Engineer: The target is an HMA domain-containing protein from Halobacteria, possibly just one domain of it. The site is a surface formed by two helices and their neighbouring loops.

The target sequence is: MVTKLRVRGMGCDGCVDIVSGALSEASGAGDVDVDLASGEATVEGDVDPDELVGKVERAGYEAEVTGAEPVSDDDEE

The starting design, a 94-residue minibinder, is: SEEEEYFYRKGLENIPEEVAEELIDILRELRENNERYREMIDILIEAAEEIKENGKVDMDKVYEKLKERVSLEEADLGMHLLPRIALRALAEFS

Predicted structure:
């Protein structure tokens, strides 16, 4: 599962580091990528999108979910 | 925003003890997740402890401590973070 977020308030590389750390703290978070220029972040893993937003906002930034791609459900058949 | 800059320049004043405790908790979490910025964040925690005891802190004094112990880039990051996290902590109790 990959969750995509828009993050606002990042003005420098240090801000990216803070946001990356916050996102990595979420339960089930795998690889985290944060792009300063676009303000976009991606988080791999089965993570509650509301937890991701909360972690970023708790660190003093703004976040919203812009997309999520769930892993295919193997139990459908 | 202009309100955040005003709040920042005047210092953090009249902060309830419970809000200061939340600010400290947030800063400790940031410290655990950001090993690179450990010393900068420790200085911010010291400032939050002062807020807890006195309801306020002198932001110019915080900046001077940061500039003495960390790079200018880290000092600026700390001055960016402290008021914004304090505002988030305050919002949790409003």
């Amino acid at each position: 599962m990959v969750t995509k977020l828009r993050v606002r308030g990042m003005g420098c590389d240090g801000c990216v580091d803070i946001v990356s750390g916050a996102l990595s703290e979420a339960s089930g978070a795998g690889d985290v990528d944060v792009d300063l220029a676009s303000g976009e972040a991606t988080v791999e893993g089965d993570v509650d999108p509301d937890e991701l937003v909360g972690k970023v906002e708790r660190a003093g930034y703004e976040a919203e979910v812009t997309g999520a791609e769930p892993v295919s459900d193997d139990d459908e058949e | 925003s202009e309100e955040e800059e005003y709040f920042y320049r005047k210092g953090l004043e009249n902060i309830p003890e419970e809000v200061a405790e939340e600010l400290i908790d947030i800063l400790r979490e940031l410290r655990e997740n950001n090993e690179r910025y450990r010393e900068m964040i420790d200085i911010l925690i010291e400032a939050a402890e002062e807020i807890k005891e006195n309801g306020k802190v002198d932001m110019d004094k915080v900046y001077e401590k940061l500039k003495e112990r960390v790079s200018l880039e880290e000092a600026d990051l700390g001055m960016h973070l402290l008021p914004r996290i304090a505002l988030r902590a305050l919002a949790e109790f409003s």

Analyst: All structures and binding effects here are computed predictions, not experimental findings. The site includes target G14, C15, D17, I18 and E25 on one side, and target E57 through Y61 on the other. Residues belong to the binder unless I assign them to the target. Each variant is built on, and compared with, the best design so far, the incumbent.

Engineer: True or false: R36Y with L77I weakens binding.

Analyst: True, predicted binding is far weaker, so the starting design stays. Loop residue R36 forms a salt bridge with target D17, and L77 in helix 5 rests against target G14 and C15. The variant has no reliable bound structure, so the lost charge and altered shape are both only suspects.

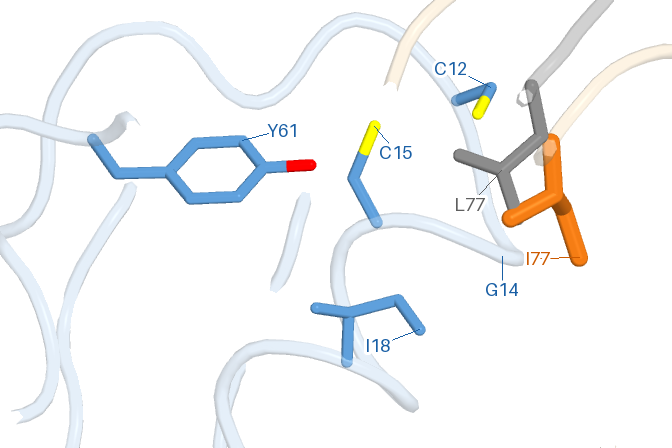
L77I is shown with the old side chain gray, the new one orange, and target C12, G14, C15, I18 and Y61 blue. Each close-up shows one of several predicted models, with close polar atoms joined by dashes; the description keeps to bonds found in a majority of the models.

Engineer: Tell me what E29Y with H80V does to affinity.

Analyst: It lowers predicted affinity, and neither is kept. E29 in helix 2 pairs with target R58, despite lying near the like charge of target E25. H80 in helix 5 grazes target G9, C15 and Y61. Losing the salt bridge may matter, but the variant cannot be placed with confidence.

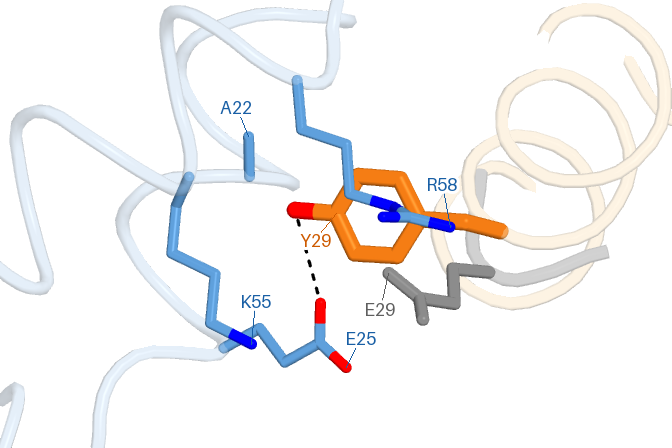
E29Y is shown beside target A22, E25, K55 and R58.

Engineer: Choose one label for I26V with E35P: beneficial, detrimental, or neutral.

Analyst: Neutral in the prediction, so the incumbent stays. At position 26 in helix 2, the smaller valine lies against target R58 as isoleucine does. Loop position 35 has no lasting target contact with either side chain.

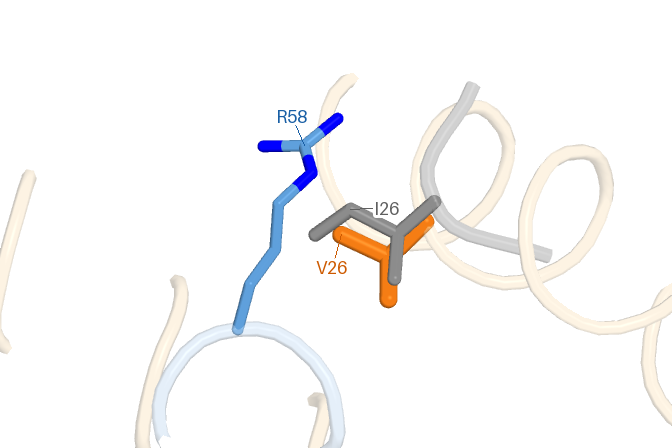
I26V is shown next to target R58.

Engineer: Evaluate the effect of E35P with A89L on affinity.

Analyst: Computed affinity increases, and this becomes the incumbent. Neither position steadily touches the target before or after, but R84 gains a hydrogen bond to the backbone of target G60. Since E35P brings no gain alongside I26V, A89L is the likelier contributor, perhaps by adjusting helix 5, which it shares with R84.

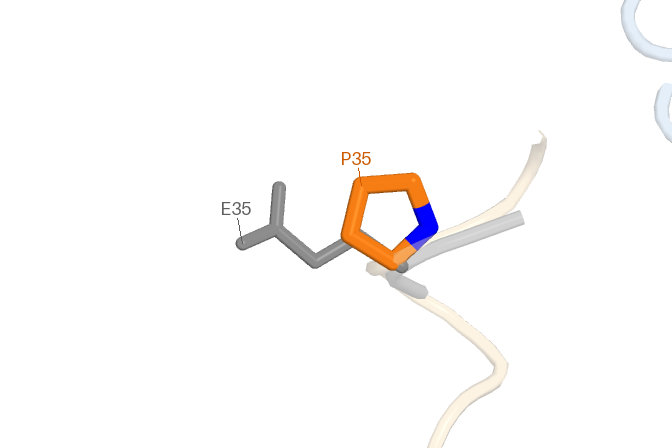
E35P is shown with no target residue near enough to draw.

Engineer: Should I prioritize N34Y with L77I?

Analyst: No, deprioritize it; expected binding falls sharply. Loop residue N34 meets target I18, while L77 covers target G14, C15 and I18. The variant's placement is too uncertain to give new contacts. L77I now features in two large losses, suggesting that a beta-branched side chain fits poorly, though it is never changed alone.

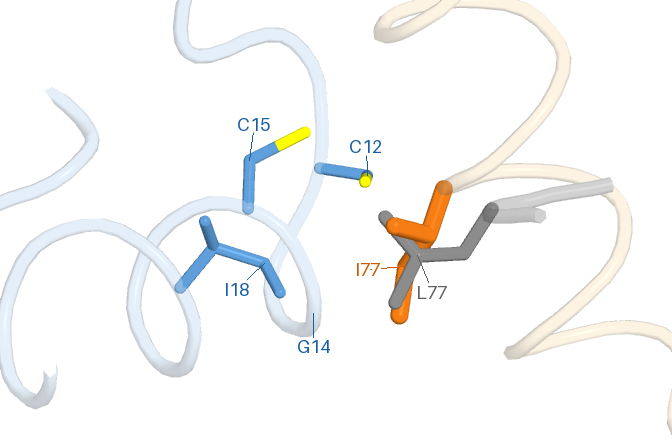
L77I is shown among target C12, G14, C15 and I18.

Engineer: True or false: E22W with N34S makes a weaker binder.

Analyst: True, it is modelled as weaker, and the incumbent holds. E22 in helix 2 forms a salt bridge with target R58, whereas tryptophan finds no steady partner. Serine at 34 only brushes target D17 and I18, where asparagine nestles against the latter. A new bridge from E29 to target K55 apparently cannot compensate.

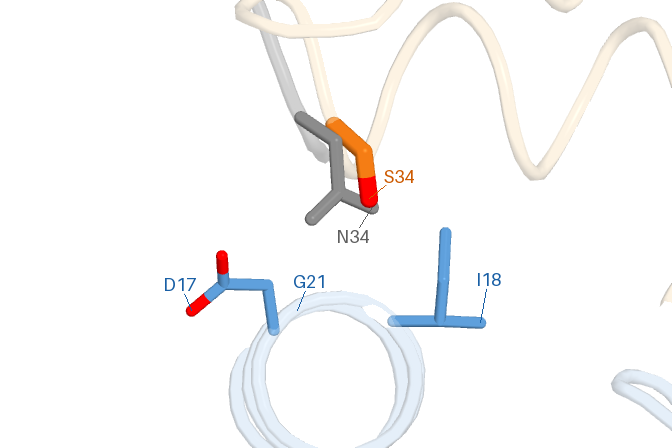
N34S is shown near target D17, I18 and G21.

Engineer: What does R36H with Y37N do to affinity?

Analyst: It lowers computed affinity, so both are dropped. These loop neighbours hold target D17, R36 by a salt bridge and Y37 by a hydrogen bond and packing. Their replacements hardly reach it, probably because they are shorter. R84 also loses its bond to target G60.

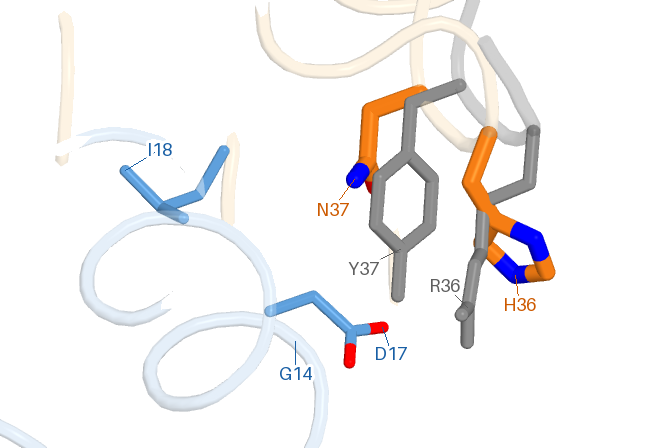
Y37N and R36H are shown with target G14, D17 and I18.

Engineer: Is I26L with R88K beneficial, detrimental, or neutral?

Analyst: Detrimental, by prediction, and the incumbent stays. Leucine at 26 still meets target R58, and lysine at 88 in helix 5 leans on target E57, which arginine only skims. Elsewhere, N33 loses its packing against target G21 and its hydrogen bond to target E25, while E29 leaves that acid's vicinity. Helix 2 may shift, but either substitution could be responsible.

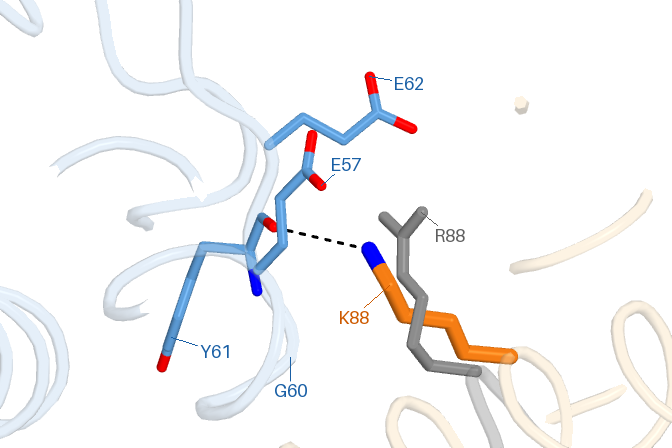
R88K is shown beside target E57, G60, Y61 and E62.

Engineer: Evaluate how E2P with N33S affects affinity.

Analyst: Predicted affinity increases, and both join the incumbent. Position 2 in helix 1 makes no steady target contact either way. In helix 2, serine at 33 keeps the packing against target G21 and E25 but gives up the hydrogen bond to the latter. E29 no longer sits close to target E25, so reduced repulsion may contribute.

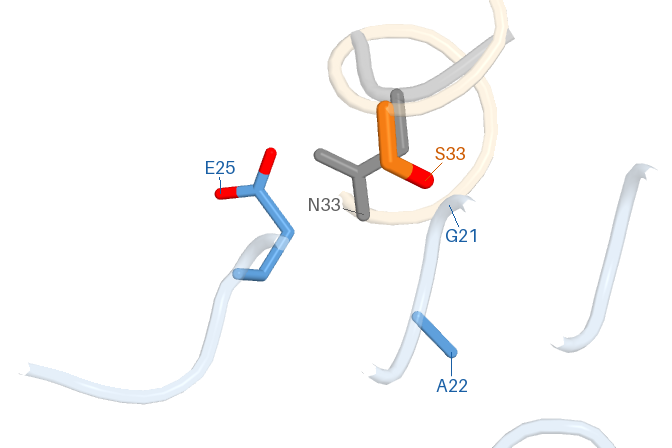
N33S is shown with target G21, A22 and E25.

Engineer: Should L77T with L81S be a priority to make?

Analyst: No, set it aside; modelled binding falls. Both helix 5 leucines touch target I18, and L81 also meets target Y61. Threonine at 77 contacts target C12 and G14, while serine at 81 scarcely reaches its old partners. Small polar side chains probably cover this hydrophobic patch poorly. E73 also comes near the like charge of target D13.

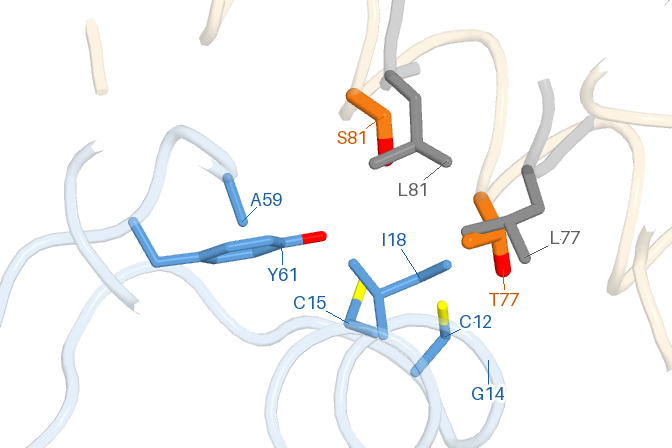
L77T and L81S are shown among target C12, G14, C15, I18, A59 and Y61.

Engineer: True or false: Y37N with H80W weakens binding.

Analyst: True, predicted binding is much weaker, and neither is kept. Asparagine again gives up tyrosine's hold on target D17. In the incumbent, H80 hydrogen-bonds to target Y61; tryptophan instead lies against target C15. Those losses seem to outweigh a new hydrogen bond from S33 to target E25, an acid that E29 approaches again.

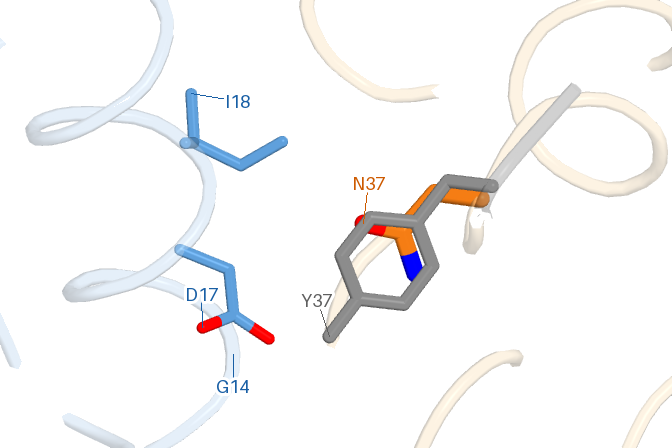
Y37N is shown near target G14, D17 and I18.

Engineer: Tell me how E29D with Y37E changes affinity.

Analyst: It lowers expected affinity, so the incumbent stands. Aspartate at 29 preserves the salt bridge with target R58. Glutamate at 37 still touches target D17 but replaces a hydrogen bond with two facing negative charges, the more plausible cause.

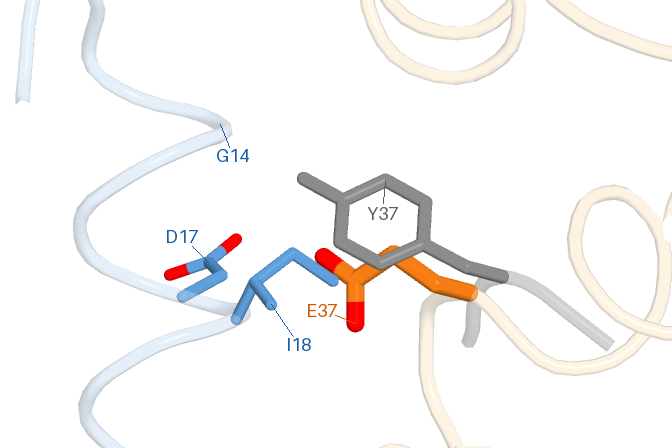
Y37E is shown beside target G14, D17 and I18.

Engineer: Label E29D with R36E: beneficial, detrimental, or neutral.

Analyst: Detrimental, as modelled, and both are dropped. D29 again pairs with target R58, but reversing the charge at 36 turns attraction to target D17 into repulsion. R88 also loses a salt bridge with target E57. Acids seem unwelcome in this part of the loop, although E29D accompanies both and may share the blame.

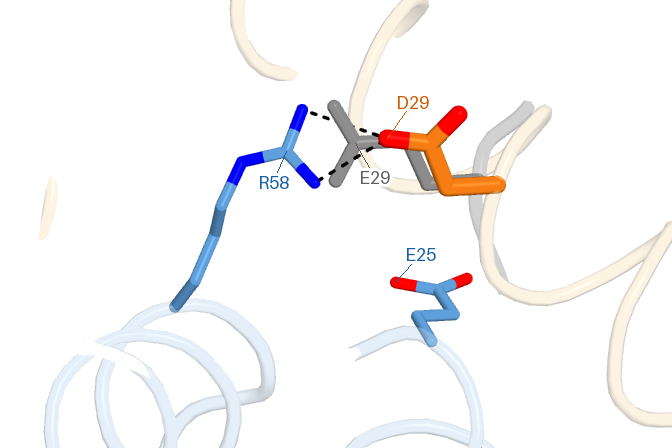
E29D is shown with target E25 and R58.

Engineer: Evaluate the effect of R84H with I85Y.

Analyst: Computed affinity decreases greatly, and the incumbent remains. Histidine keeps arginine's contacts with target G60 and Y61. Next to it in helix 5, tyrosine retains packing against target A59, bonds to its backbone and touches target G60. However, L81 loses target Y61 and R88 loses target E57, so the bulkier ring may displace its neighbours.

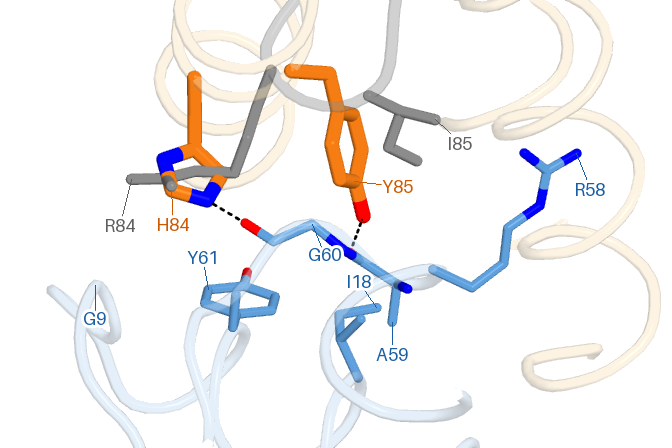
R84H and I85Y are shown among target G9, I18, R58, A59, G60 and Y61.

Engineer: Should I prioritize R36K with I41F?

Analyst: Yes; predicted binding rises, making this the incumbent. Lysine preserves the salt bridge with target D17. In helix 3, I41 has no steady target contact, but phenylalanine reaches target I18. N34 also gains a hydrogen bond to the backbone of target D17. Added hydrophobic coverage is a plausible explanation, though the two substitutions are not separated.

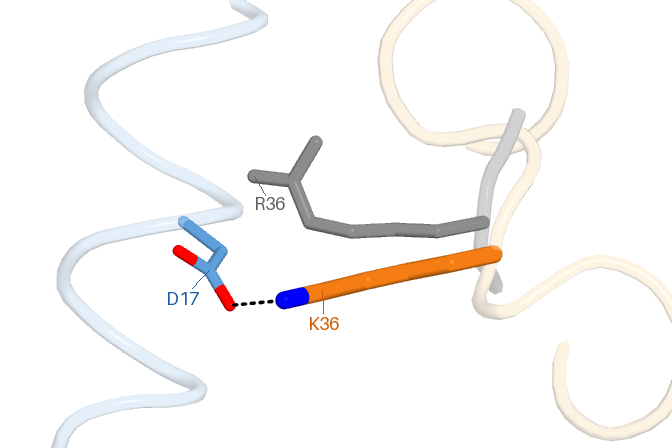
R36K is shown next to target D17.

Engineer: True or false: E29K with Y37Q makes a weaker binder.

Analyst: True, it is predicted to be far weaker, and neither is kept. Lysine cannot pair with target R58 and only grazes target E25. Glutamine bonds to the backbone of target G14, abandoning target D17 and I18. N34, H80 and R84 all lose hydrogen bonds, suggesting a wider disturbance that a new bridge from E92 to target R58 cannot offset.

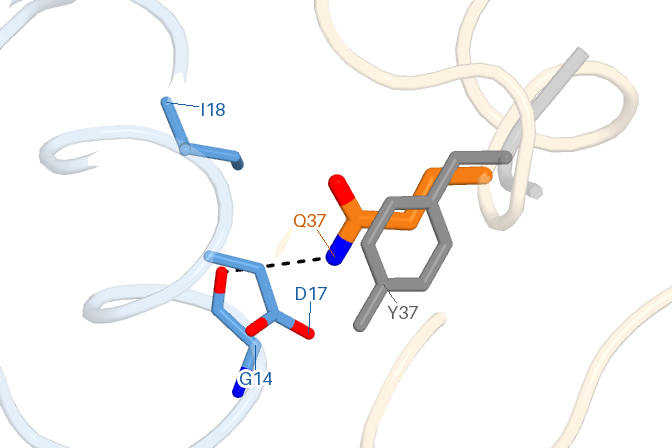
Y37Q is shown with target G14, D17 and I18.

Engineer: What does E22D with F41A do to affinity?

Analyst: It lowers modelled affinity, so the incumbent holds. Aspartate keeps the charge but loses the bridge to target R58, and alanine loses contact with target I18. Both appear too short. L30 also leaves target A59, and N34 loses its bond to target D17.

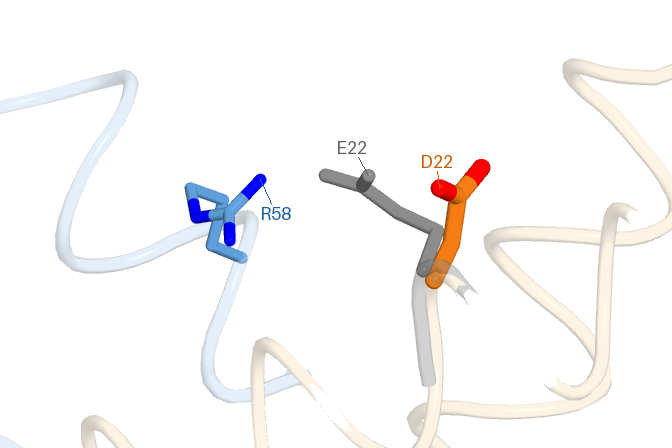
E22D is shown with target R58.

Engineer: Choose a label for D60E with I85L: beneficial, detrimental, or neutral.

Analyst: Beneficial in the prediction, and both are carried forward. Binder position 60 in helix 4 has no lasting target contact with either acid, and leucine at 85 rests against target A59 as isoleucine does. The contacts do not explain the gain.

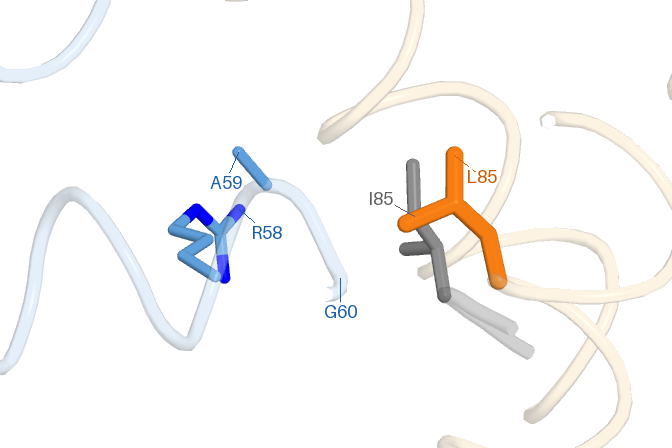
I85L is shown beside target R58, A59 and G60.

Engineer: Which design is best overall?

Analyst: The last incumbent, carrying E2P, N33S, E35P, R36K, I41F, D60E, I85L and A89L. It is predicted to bind far better than the start, with a confidently modelled interface.

Its sequence is: SPEEEYFYRKGLENIPEEVAEELIDILRELRESNPKYREMFDILIEAAEEIKENGKVDMEKVYEKLKERVSLEEADLGMHLLPRLALRLLAEFS

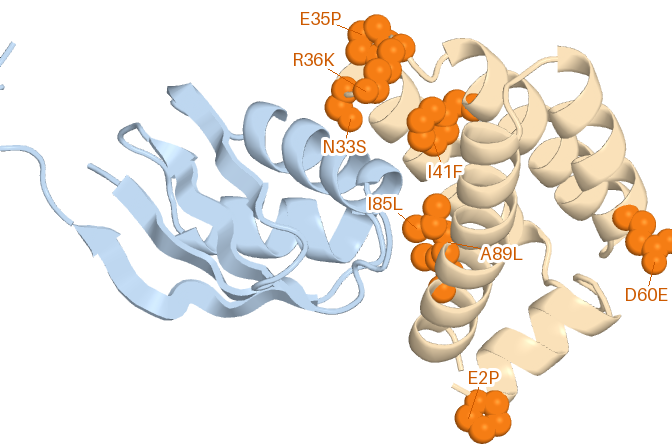
The final complex is shown with the target pale blue, the binder pale orange, and side chains that differ from the start as orange spheres.

Engineer: What does this target want from a binder?

Analyst: The predictions favor hydrophobic coverage of target I18, A59 and Y61, supplied by L30, F41, L77, L81 and L85. Around that patch they favor complementary charges: glutamates at 22 and 29 for target R58, with I26 packed alongside, and a long positive side chain at 36 plus tyrosine at 37 for target D17. Compact S33 sits against target G21 and E25, and N34 against target I18. H80 hydrogen-bonds to target Y61, while R84 and R88 bond to the target's backbone.

Because the substitutions come in pairs, individual preferences remain inferences. With that limit, the predictions argue against acids facing target D17, replacing Y37, removing the negative charge at 29, shortening 22 or 41, beta-branched or small polar residues in place of L77, serine at 81, and a bulky ring at 85.